Client: My target is the bacterial small ribosomal subunit protein bS6: MRKYETIFVAHPSLDEEAVKALIEKFKGVIENGNGTVDNVDFWGKRKLAYEIAKVNEGYYTLINFTANPELPKELDRVFGITDGIIRHIIVKEEQ

My starting antibody Fv is: VH: QVQLVQSGAEVKKPGASVKVSCKASGYTLDNTVIHWVRQAPGQGLEWMGYIIYGFGITKYNEKFRGKATMTSDTSASTAYMELSSLRSDDTAVYYCARIRSGELEMDYWGQGTTVTVSS VL: DIVMTQSPSTLSASVGDRVTITCKASQDIDDELAWYQQKPGKAPKLLISDASTLASGVPSRFSGSGSGTEFTLTISSLQPDDFATYFCQQMYYFPWTFGQGTKLEIK

Here is the predicted structure of the unmutated complex.
């Protein structure tokens, strides 16, 4: 089991209830893959740290989790196919 | 083919600063972590820290806190590392890299940027 | 900081030899260890991740083993392309640290 952090950005047109549902979806992906959600930190709507042509803001969420190394790959895949997710990153933490 | 292309060699005097660039070619840096690693002449490798490209979130090896500043410019697909208050012992080759730290990342490195600090 | 100590510092060998390089960590790092190959004037190239996982495109004559504090890189039948410097790296605790290197020279 290894410690990871993910940060994802949801589209600013979503309401907070829809964002909460997305957070629960990704917690479920982690838990269904036999991972453990260690912390969820919802930052709310923020300006992006950099400009992109289509979006200047979004809802930021940080999740710390512990999982086997294959789970981050599945989580990355689910982020990539989930409507409303405009950016994500998964980073290995110190153990 | 993905490449990280770094800026050219620099010769600096003590007290100056230098900004090394690291540009992706054939791939975007979106959703990546860019590490910086240095290698002094005839020495081993030393991890300096990383930046989460586009998010602007950084992690520094404490040895380099205050010496190095890591930034990114998404409009230019480029990560930067600035070294301040250069000393002769900052002479090294500086690499940017995507170091495999999980199943998601591929290991590949820039060609290196030689920074020489001499009076 | 976790200190990574490699042995030997220099190794002379002939084509066809089996060679072993050892890396010792100053504390338990589980299997969070990588091996790199570096040739003069070039960036390091990943050989082994997670102590024993062969990186894509790396010849099967390379293998890694170990866990905890002691790790080995083995080249089962040395080829001319294998003469280089080898580094281990731990990814268990920040700052990530490298061994001092092992130079593998042609005899």
């Amino acid at each position: 089991m290894r410690k990871y952090e993910t940060i994802f950005v949801a589209h600013p047109s979503l309401d907070e209830e829809a964002v909460k549902a997305l957070i629960e979806k990704f917690k479920g992906v982690i838990e269904n893959g036999n991972g453990t959600v260690d912390n969820v930190d919802f930052w709310g709507k923020r300006k992006l740290a950099y400009e992109i042509a289509k979006v200047n803001e979004g809802y930021y969420t940080l999740i710390n989790f512990t999982a086997n190394p294959e789970l981050p790959k599945e989580l990355d895949r689910v982020f990539g196919i989930t409507d409303g997710i405009i950016r994500h990153i998964i980073v290995k933490e110190e153990q | 083919q993905v490449q990280l292309v770094q800026s050219g060699a620099e010769v600096k005097k003590p007290g100056a600063s230098v900004k090394v660039s690291c540009k992706a070619s054939g791939y975007t840096l979106d959703n990546t972590v860019i590490h910086w690693v240095r290698q002094a002449p005839g020495q081993g490798l030393e991890w300096m820290g990383y930046i989460i490209y586009g998010f602007g979130i950084t992690k520094y090896n404490e040895k380099f806190r205050g010496k190095a500043t890591m930034t990114s410019d998404t409009s230019a697909s480029t990560a930067y590392m600035e070294l301040s208050s250069l000393r002769s012992d900052d002479t090294a080759v500086y690499y940017c890299a995507r170091i495999r730290s999980g199943e998601l990342e591929m290991d590949y490195w820039g060609q290196g940027t030689t920074v020489t600090v001499s009076s | 900081d976790i200190v990574m100590t490699q042995s030997p510092s220099t190794l002379s060998a002939s084509v066809g030899d089996r060679v072993t390089i050892t890396c010792k960590a100053s504390q338990d790092i589980d299997d969070e260890l990588a091996w790199y190959q570096q040739k003069p004037g070039k960036a390091p190239k990943l050989l082994i991740s997670d102590a024993s996982t062969l990186a894509s495109g790396v010849p099967s004559r390379f293998s890694g083993s170990g866990s905890g504090t002691e790790f080995t890189l083995t080249i089962s039948s040395l080829q001319p392309d294998d003469f280089a410097t080898y580094f281990c790296q731990q990814m268990y605790y920040f700052p990530w640290t490298f061994g001092q290197g092992t130079k593998l020279e042609i005899k």

Consultant: Every structure and every shift in binding discussed here is predicted, not measured.

Client: Numbering each chain sequentially, how would you describe the impact of VL M91→D on binding?

Consultant: Strongly positive, by prediction. In CDR-L3, methionine only grazes target K92, whereas aspartate rests against it and hydrogen-bonds to it through its own backbone. An acid plausibly suits that lysine better. VH N31 also gains a hydrogen bond to the backbone of target H88. This variant becomes the parent, the design on which further changes are made.

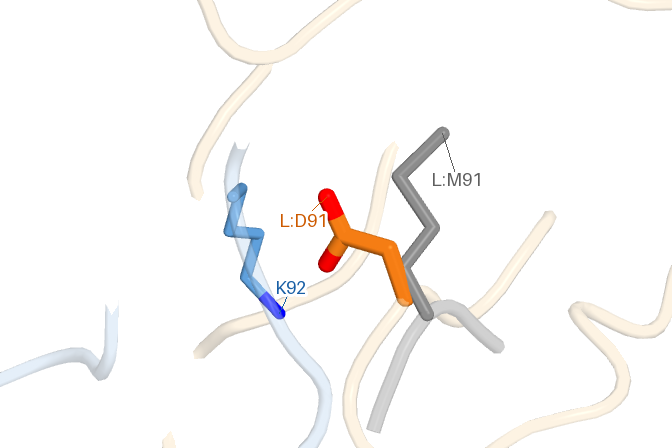
VL M91→D beside target K92, with the old side chain gray, the new one orange and target residues blue. Dashes in these pictures mark polar contacts in a single prediction; the text goes by what most predictions agree on, which may be fewer bonds.

Client: Is VH F55→Q/VH R100→Y worth synthesizing if my goal is tighter binding?

Consultant: No, it is predicted to bind far worse. F55 in CDR-H2 nestles against target I7, V9, Y60, R87, H88 and I89, while R100 in CDR-H3 just brushes target I90. The variant cannot be placed reliably. Polar glutamine probably suits that largely hydrophobic patch poorly, but either change could be responsible.

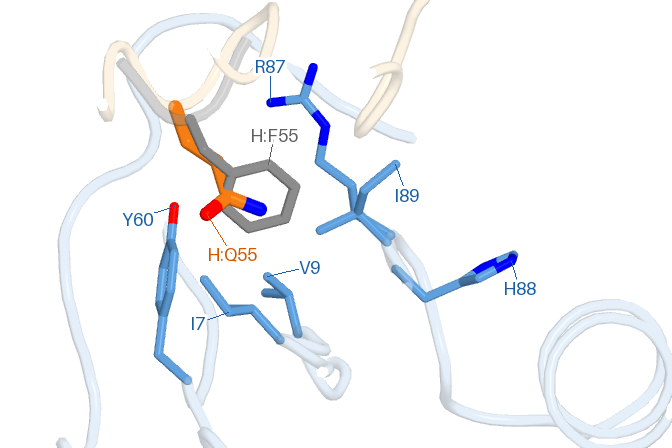
VH F55→Q laid onto the parent's pose, with target I7, V9, Y60 and I89.

Client: Is VH G54→E worse at binding than the parent?

Consultant: Yes, far worse in the predictions. This CDR-H2 glycine hydrogen-bonds to target R87 through its backbone. Glutamate forms a salt bridge there instead, but VH F55 loses its packing against target R87 and H88, and VH N31 its bond to the H88 backbone. The added side chain seems to unsettle its neighbors.

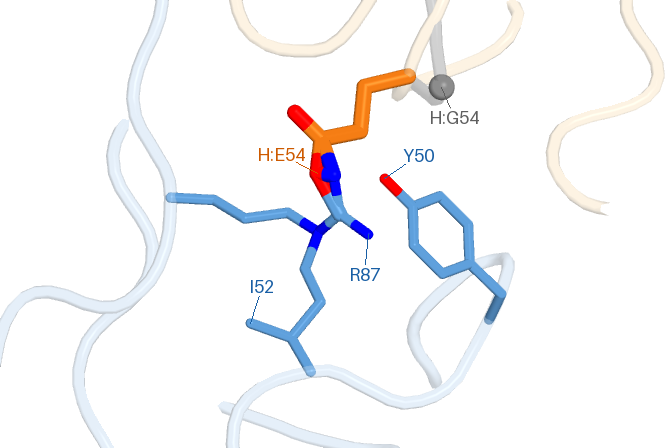
VH G54→E with target Y50, I52 and R87.

Client: If VH G102→W were made, would you call the result a stronger or weaker binder?

Consultant: Much weaker, as modelled. This CDR-H3 glycine pairs backbone to backbone with target I90, on a strand. Tryptophan still bonds to that backbone and reaches target helix residues P72, K73 and D76. However, the hydrogen bonds from VH S101 to target D76 and from VH N31 to the target H88 backbone disappear, so the bulk apparently costs more than it adds.

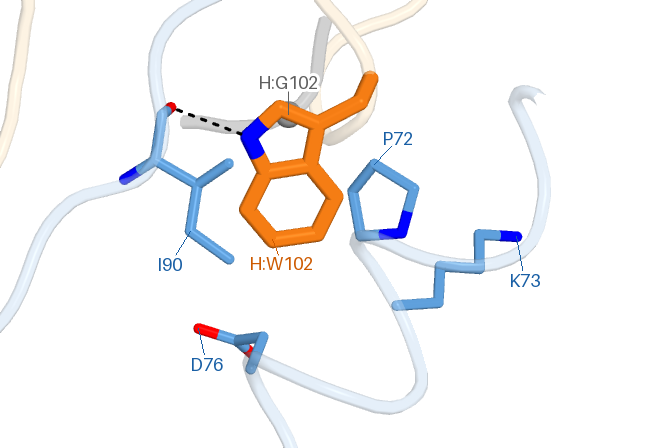
VH G102→W with target P72, K73, D76 and I90, the parent laid onto the new pose.

Client: Might VH V33→Y/VH G102→M be expected to bind more poorly?

Consultant: Yes, much poorer binding is expected. In the parent, V33 in CDR-H1 lies against target I89 and V91, flanking the I90 that VH G102 bonds to. No dependable pose emerges for the variant. Both changes add bulk along this strand, so crowding is plausible.

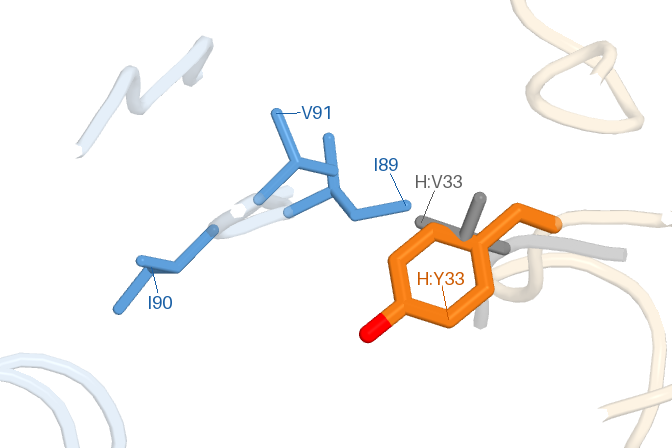
VH V33→Y with target I89, I90 and V91.

Client: What is the impact of VH S101→R/VL F94→L on binding?

Consultant: Sharply negative, the predictions say. S101 in CDR-H3 hydrogen-bonds to target D76 and the I90 backbone, and F94 in CDR-L3 holds target E94 through packing and a backbone bond. The variant's placement is uncertain. Arginine may not fit where serine does, though this round cannot separate the two changes.

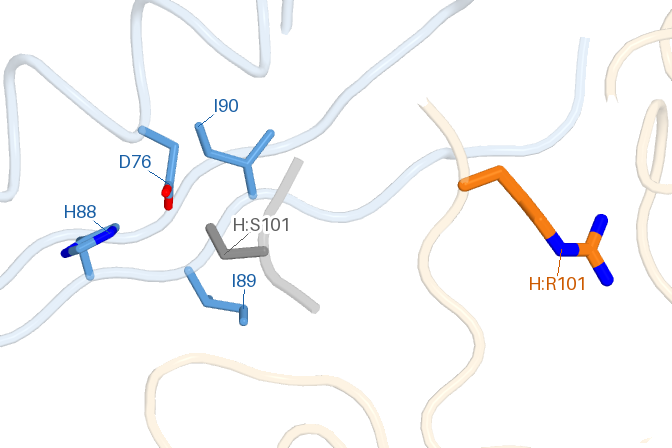
VH S101→R laid onto the parent's pose, with target D76, H88, I89 and I90.

Client: Is VH Y53→F/VL D31→T worth making for tighter binding?

Consultant: Probably not; predicted binding is about unchanged. In CDR-H2, position 53 gives up its backbone bond to target R87 and keeps only a glancing contact. In CDR-L1, threonine replaces a salt bridge to target R2 with a hydrogen bond, which may be an adequate substitute. The parent stays.

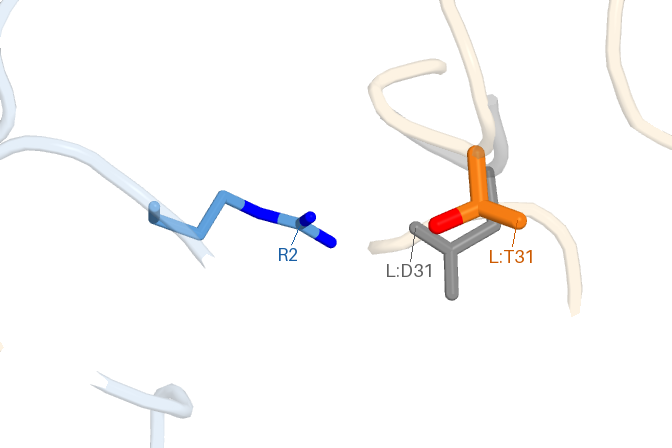
VL D31→T with target R2.

Client: Does VH N31→I bind worse than the parent?

Consultant: Yes, it is computed to be far worse. This CDR-H1 asparagine hydrogen-bonds to both the backbone and the side chain of target H88. Isoleucine's side chain can do neither, which may be why no convincing bound arrangement appears.

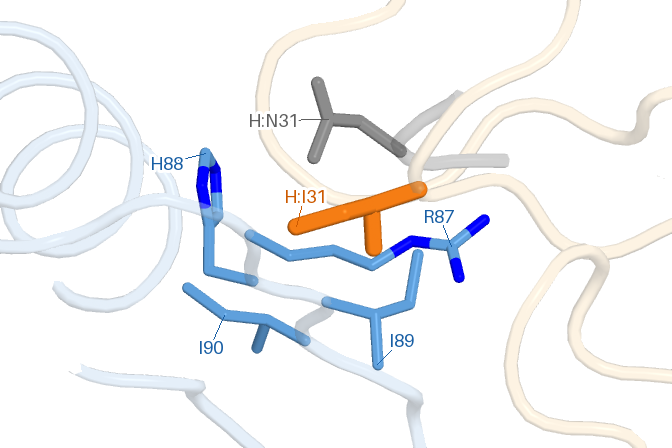
VH N31→I laid onto the parent's pose, with target R87, H88, I89 and I90.

Client: Would VL D31→N give a stronger or weaker binder?

Consultant: Weaker, by prediction. The salt bridge to target R2 goes, and asparagine finds no lasting partner. Elsewhere, VH E105 gains a salt bridge to target K92 while VH E103 loses one to target K73. Threonine is also uncharged but keeps a bond to R2, so staying in contact may matter more than the charge itself.

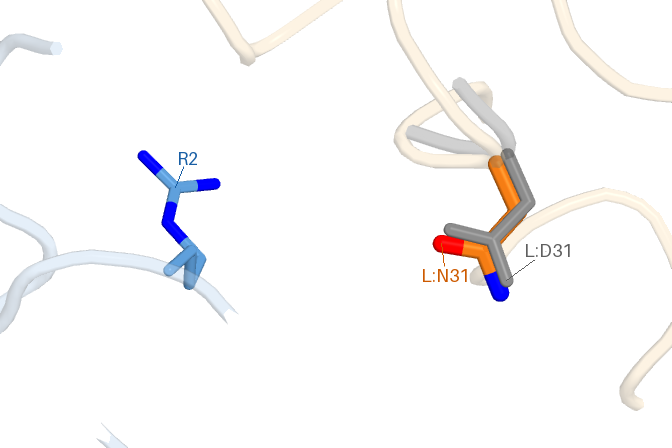
VL D31→N with target R2.

Client: Might VH N31→M/VL D91→Y bind more poorly?

Consultant: Yes, a large drop is expected. The changes remove both the amide that bonds to target H88 and the acid beside target K92. Either loss could matter, and the variant has no trustworthy pose from which to read new contacts.

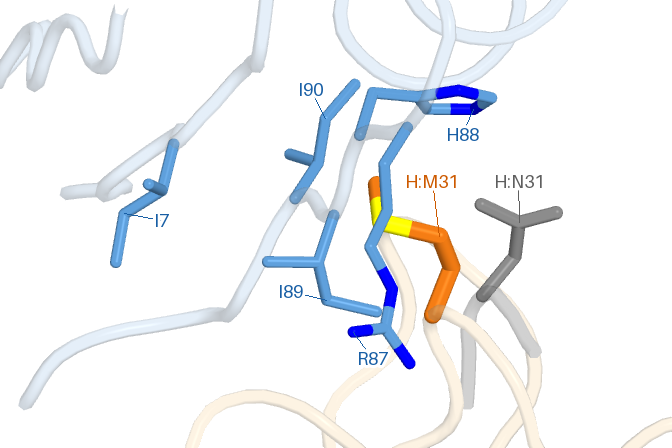
VH N31→M laid onto the parent's pose, with target I7, R87, H88 and I89.

Client: How would you describe the effect of VH N31→G?

Consultant: Strongly negative, as computed. Glycine has no side chain to bond with target H88, and the complex is again poorly defined. Since shrinking the residue hurts too, crowding alone is unlikely to explain this position's sensitivity.

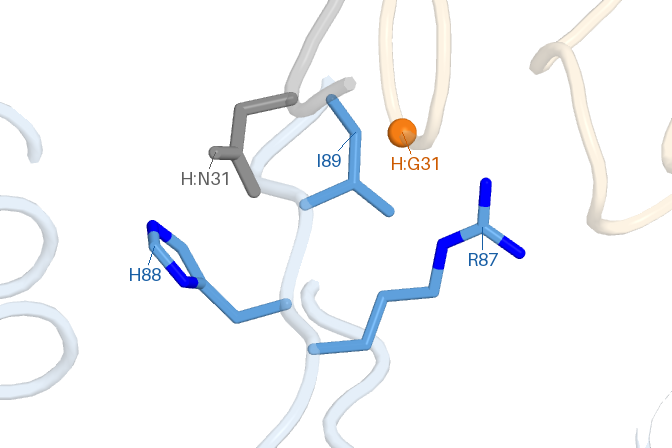
VH N31→G laid onto the parent's pose, with target R87, H88 and I89.

Client: Is VH N31→R/VL Y93→P worth synthesizing?

Consultant: No, it is expected to bind worse. Arginine keeps a hydrogen bond to target H88 and adds a salt bridge to target D76, but misses the H88 backbone. In CDR-L3, proline gives up tyrosine's packing against target Q95. The new contacts apparently fail to cover the losses, and neither change can be singled out.

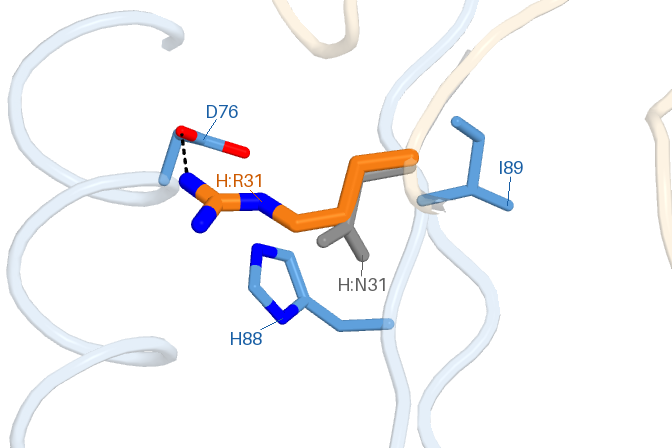
VH N31→R with target D76, H88 and I89.

Client: Is VH N31→W/VL Y92→R worse than the parent?

Consultant: Yes, predicted binding is far worse. Tryptophan leans on target H88 without asparagine's hydrogen bonds. In CDR-L3, arginine keeps tyrosine's packing and backbone pairing with target Q95, although VL F94 loses its bond to target E94. The contacts cast suspicion on tryptophan without isolating it.

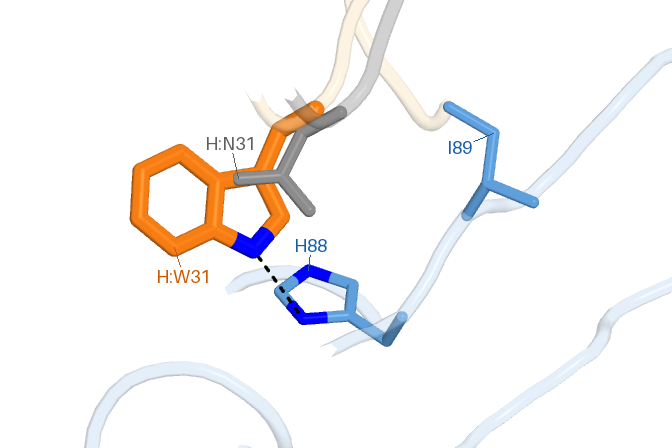
VH N31→W with target H88 and I89.

Client: With VH L104→P/VL Y93→K, would you call the binder stronger or weaker?

Consultant: Stronger, as modelled. L104 in CDR-H3 sits against target R2, Y4, P69 and K92, while proline only skims R2. Lysine likewise trades tyrosine's packing against target Q95 for faint contact with E94 and Q95. Those losses do not explain a gain. It may be indirect, since VL D91 now forms a salt bridge with target K92 and VH N31 settles against target H88. Both changes pass into the new parent.

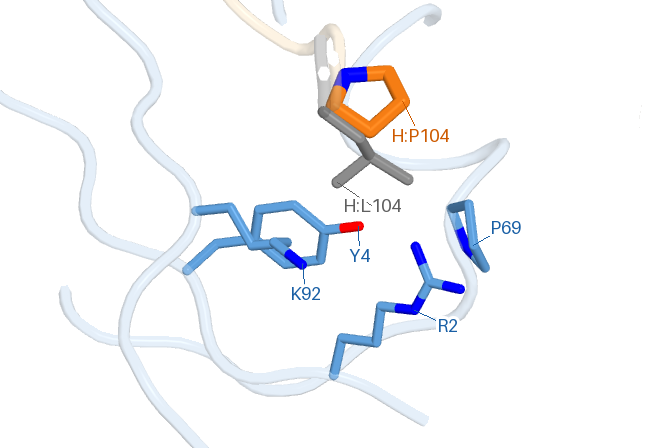
VH L104→P with target R2, Y4, P69 and K92.

Client: Might VH N31→D/VL F94→Y be expected to bind more poorly?

Consultant: Yes, poorer binding is expected. Aspartate resembles asparagine in shape but lacks its hydrogen-bond donor, and it scarcely reaches target H88 and I89. Tyrosine keeps the contacts with target E94 and adds a bond to the target K92 backbone. The lost H88 bonds seem the likelier cause, though the changes come together.

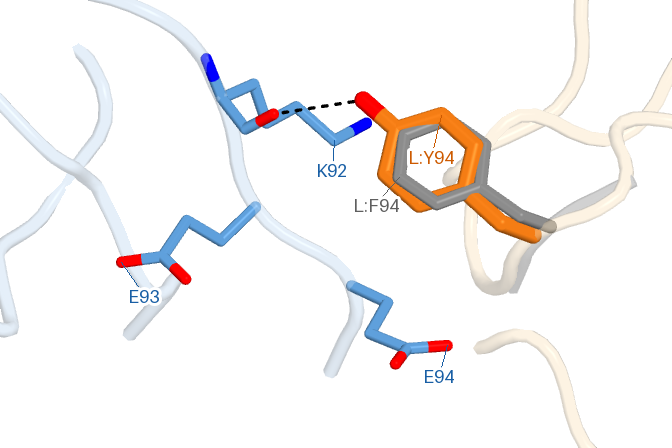
VL F94→Y with target K92, E93 and E94.

Client: What impact does VL Y92→R have by itself?

Consultant: Negligible, according to the predictions. Either residue lies against target Q95 and pairs with it backbone to backbone, a bond that needs no particular side chain. This points further toward VH N31→W in the earlier pairing, although that round has a different parent. The change is not kept.

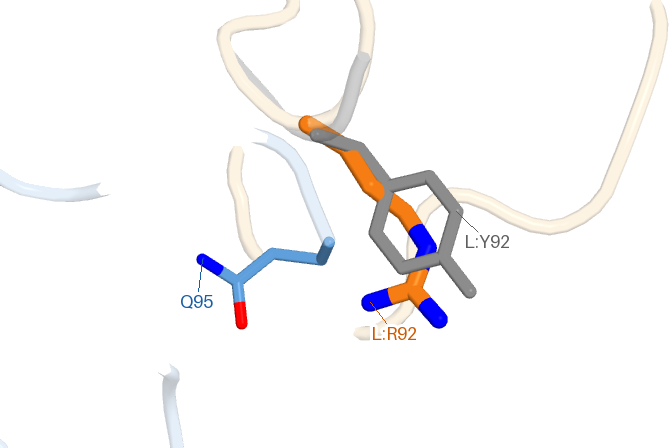
VL Y92→R with target Q95.

Client: Which design is best overall?

Consultant: The one carrying VH L104→P/VL M91→D/VL Y93→K, predicted to bind far better than the start, with a confidently modelled interface: VH: QVQLVQSGAEVKKPGASVKVSCKASGYTLDNTVIHWVRQAPGQGLEWMGYIIYGFGITKYNEKFRGKATMTSDTSASTAYMELSSLRSDDTAVYYCARIRSGEPEMDYWGQGTTVTVSS VL: DIVMTQSPSTLSASVGDRVTITCKASQDIDDELAWYQQKPGKAPKLLISDASTLASGVPSRFSGSGSGTEFTLTISSLQPDDFATYFCQQDYKFPWTFGQGTKLEIK

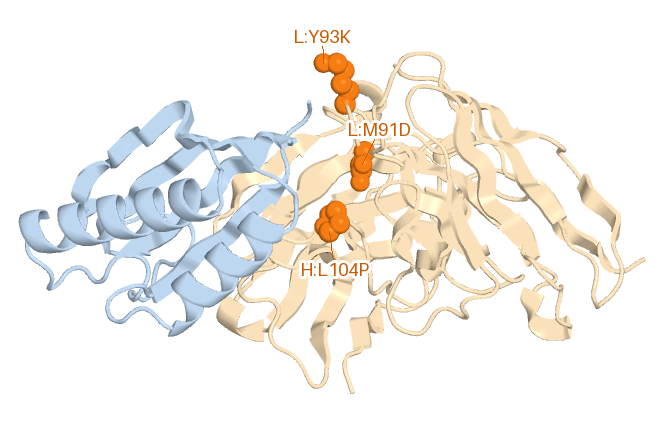
The final complex, with the target pale blue, the binder pale orange and side chains that differ from the start as orange spheres.

Client: What does this target want from a binder?

Consultant: The predictions favor a close fit along the target strand from R87 to K92. On VH, that means asparagine at 31 to hydrogen-bond with target H88, aromatic F55 on the hydrophobic patch around target I7, V9 and Y60, and nonpolar V33 and I52 against target I89. They also favor keeping VH G54, S101 and G102 small, where hydrogen bonds involving the backbone hold the chains close.

On VL, they favor acids at 31, 32, 50 and 91 facing target R2 and K92, with F94 against target E94. VL 92 accepts arginine, and VL 31 appears to tolerate a threonine that still reaches R2. VH P104 and VL K93 are supported only as a pair.

They argue against replacing VH N31, enlarging those glycines or letting VL 31 lose touch with target R2. A new salt bridge or extra packing is no assurance of better predicted binding when it displaces hydrogen bonds along the strand.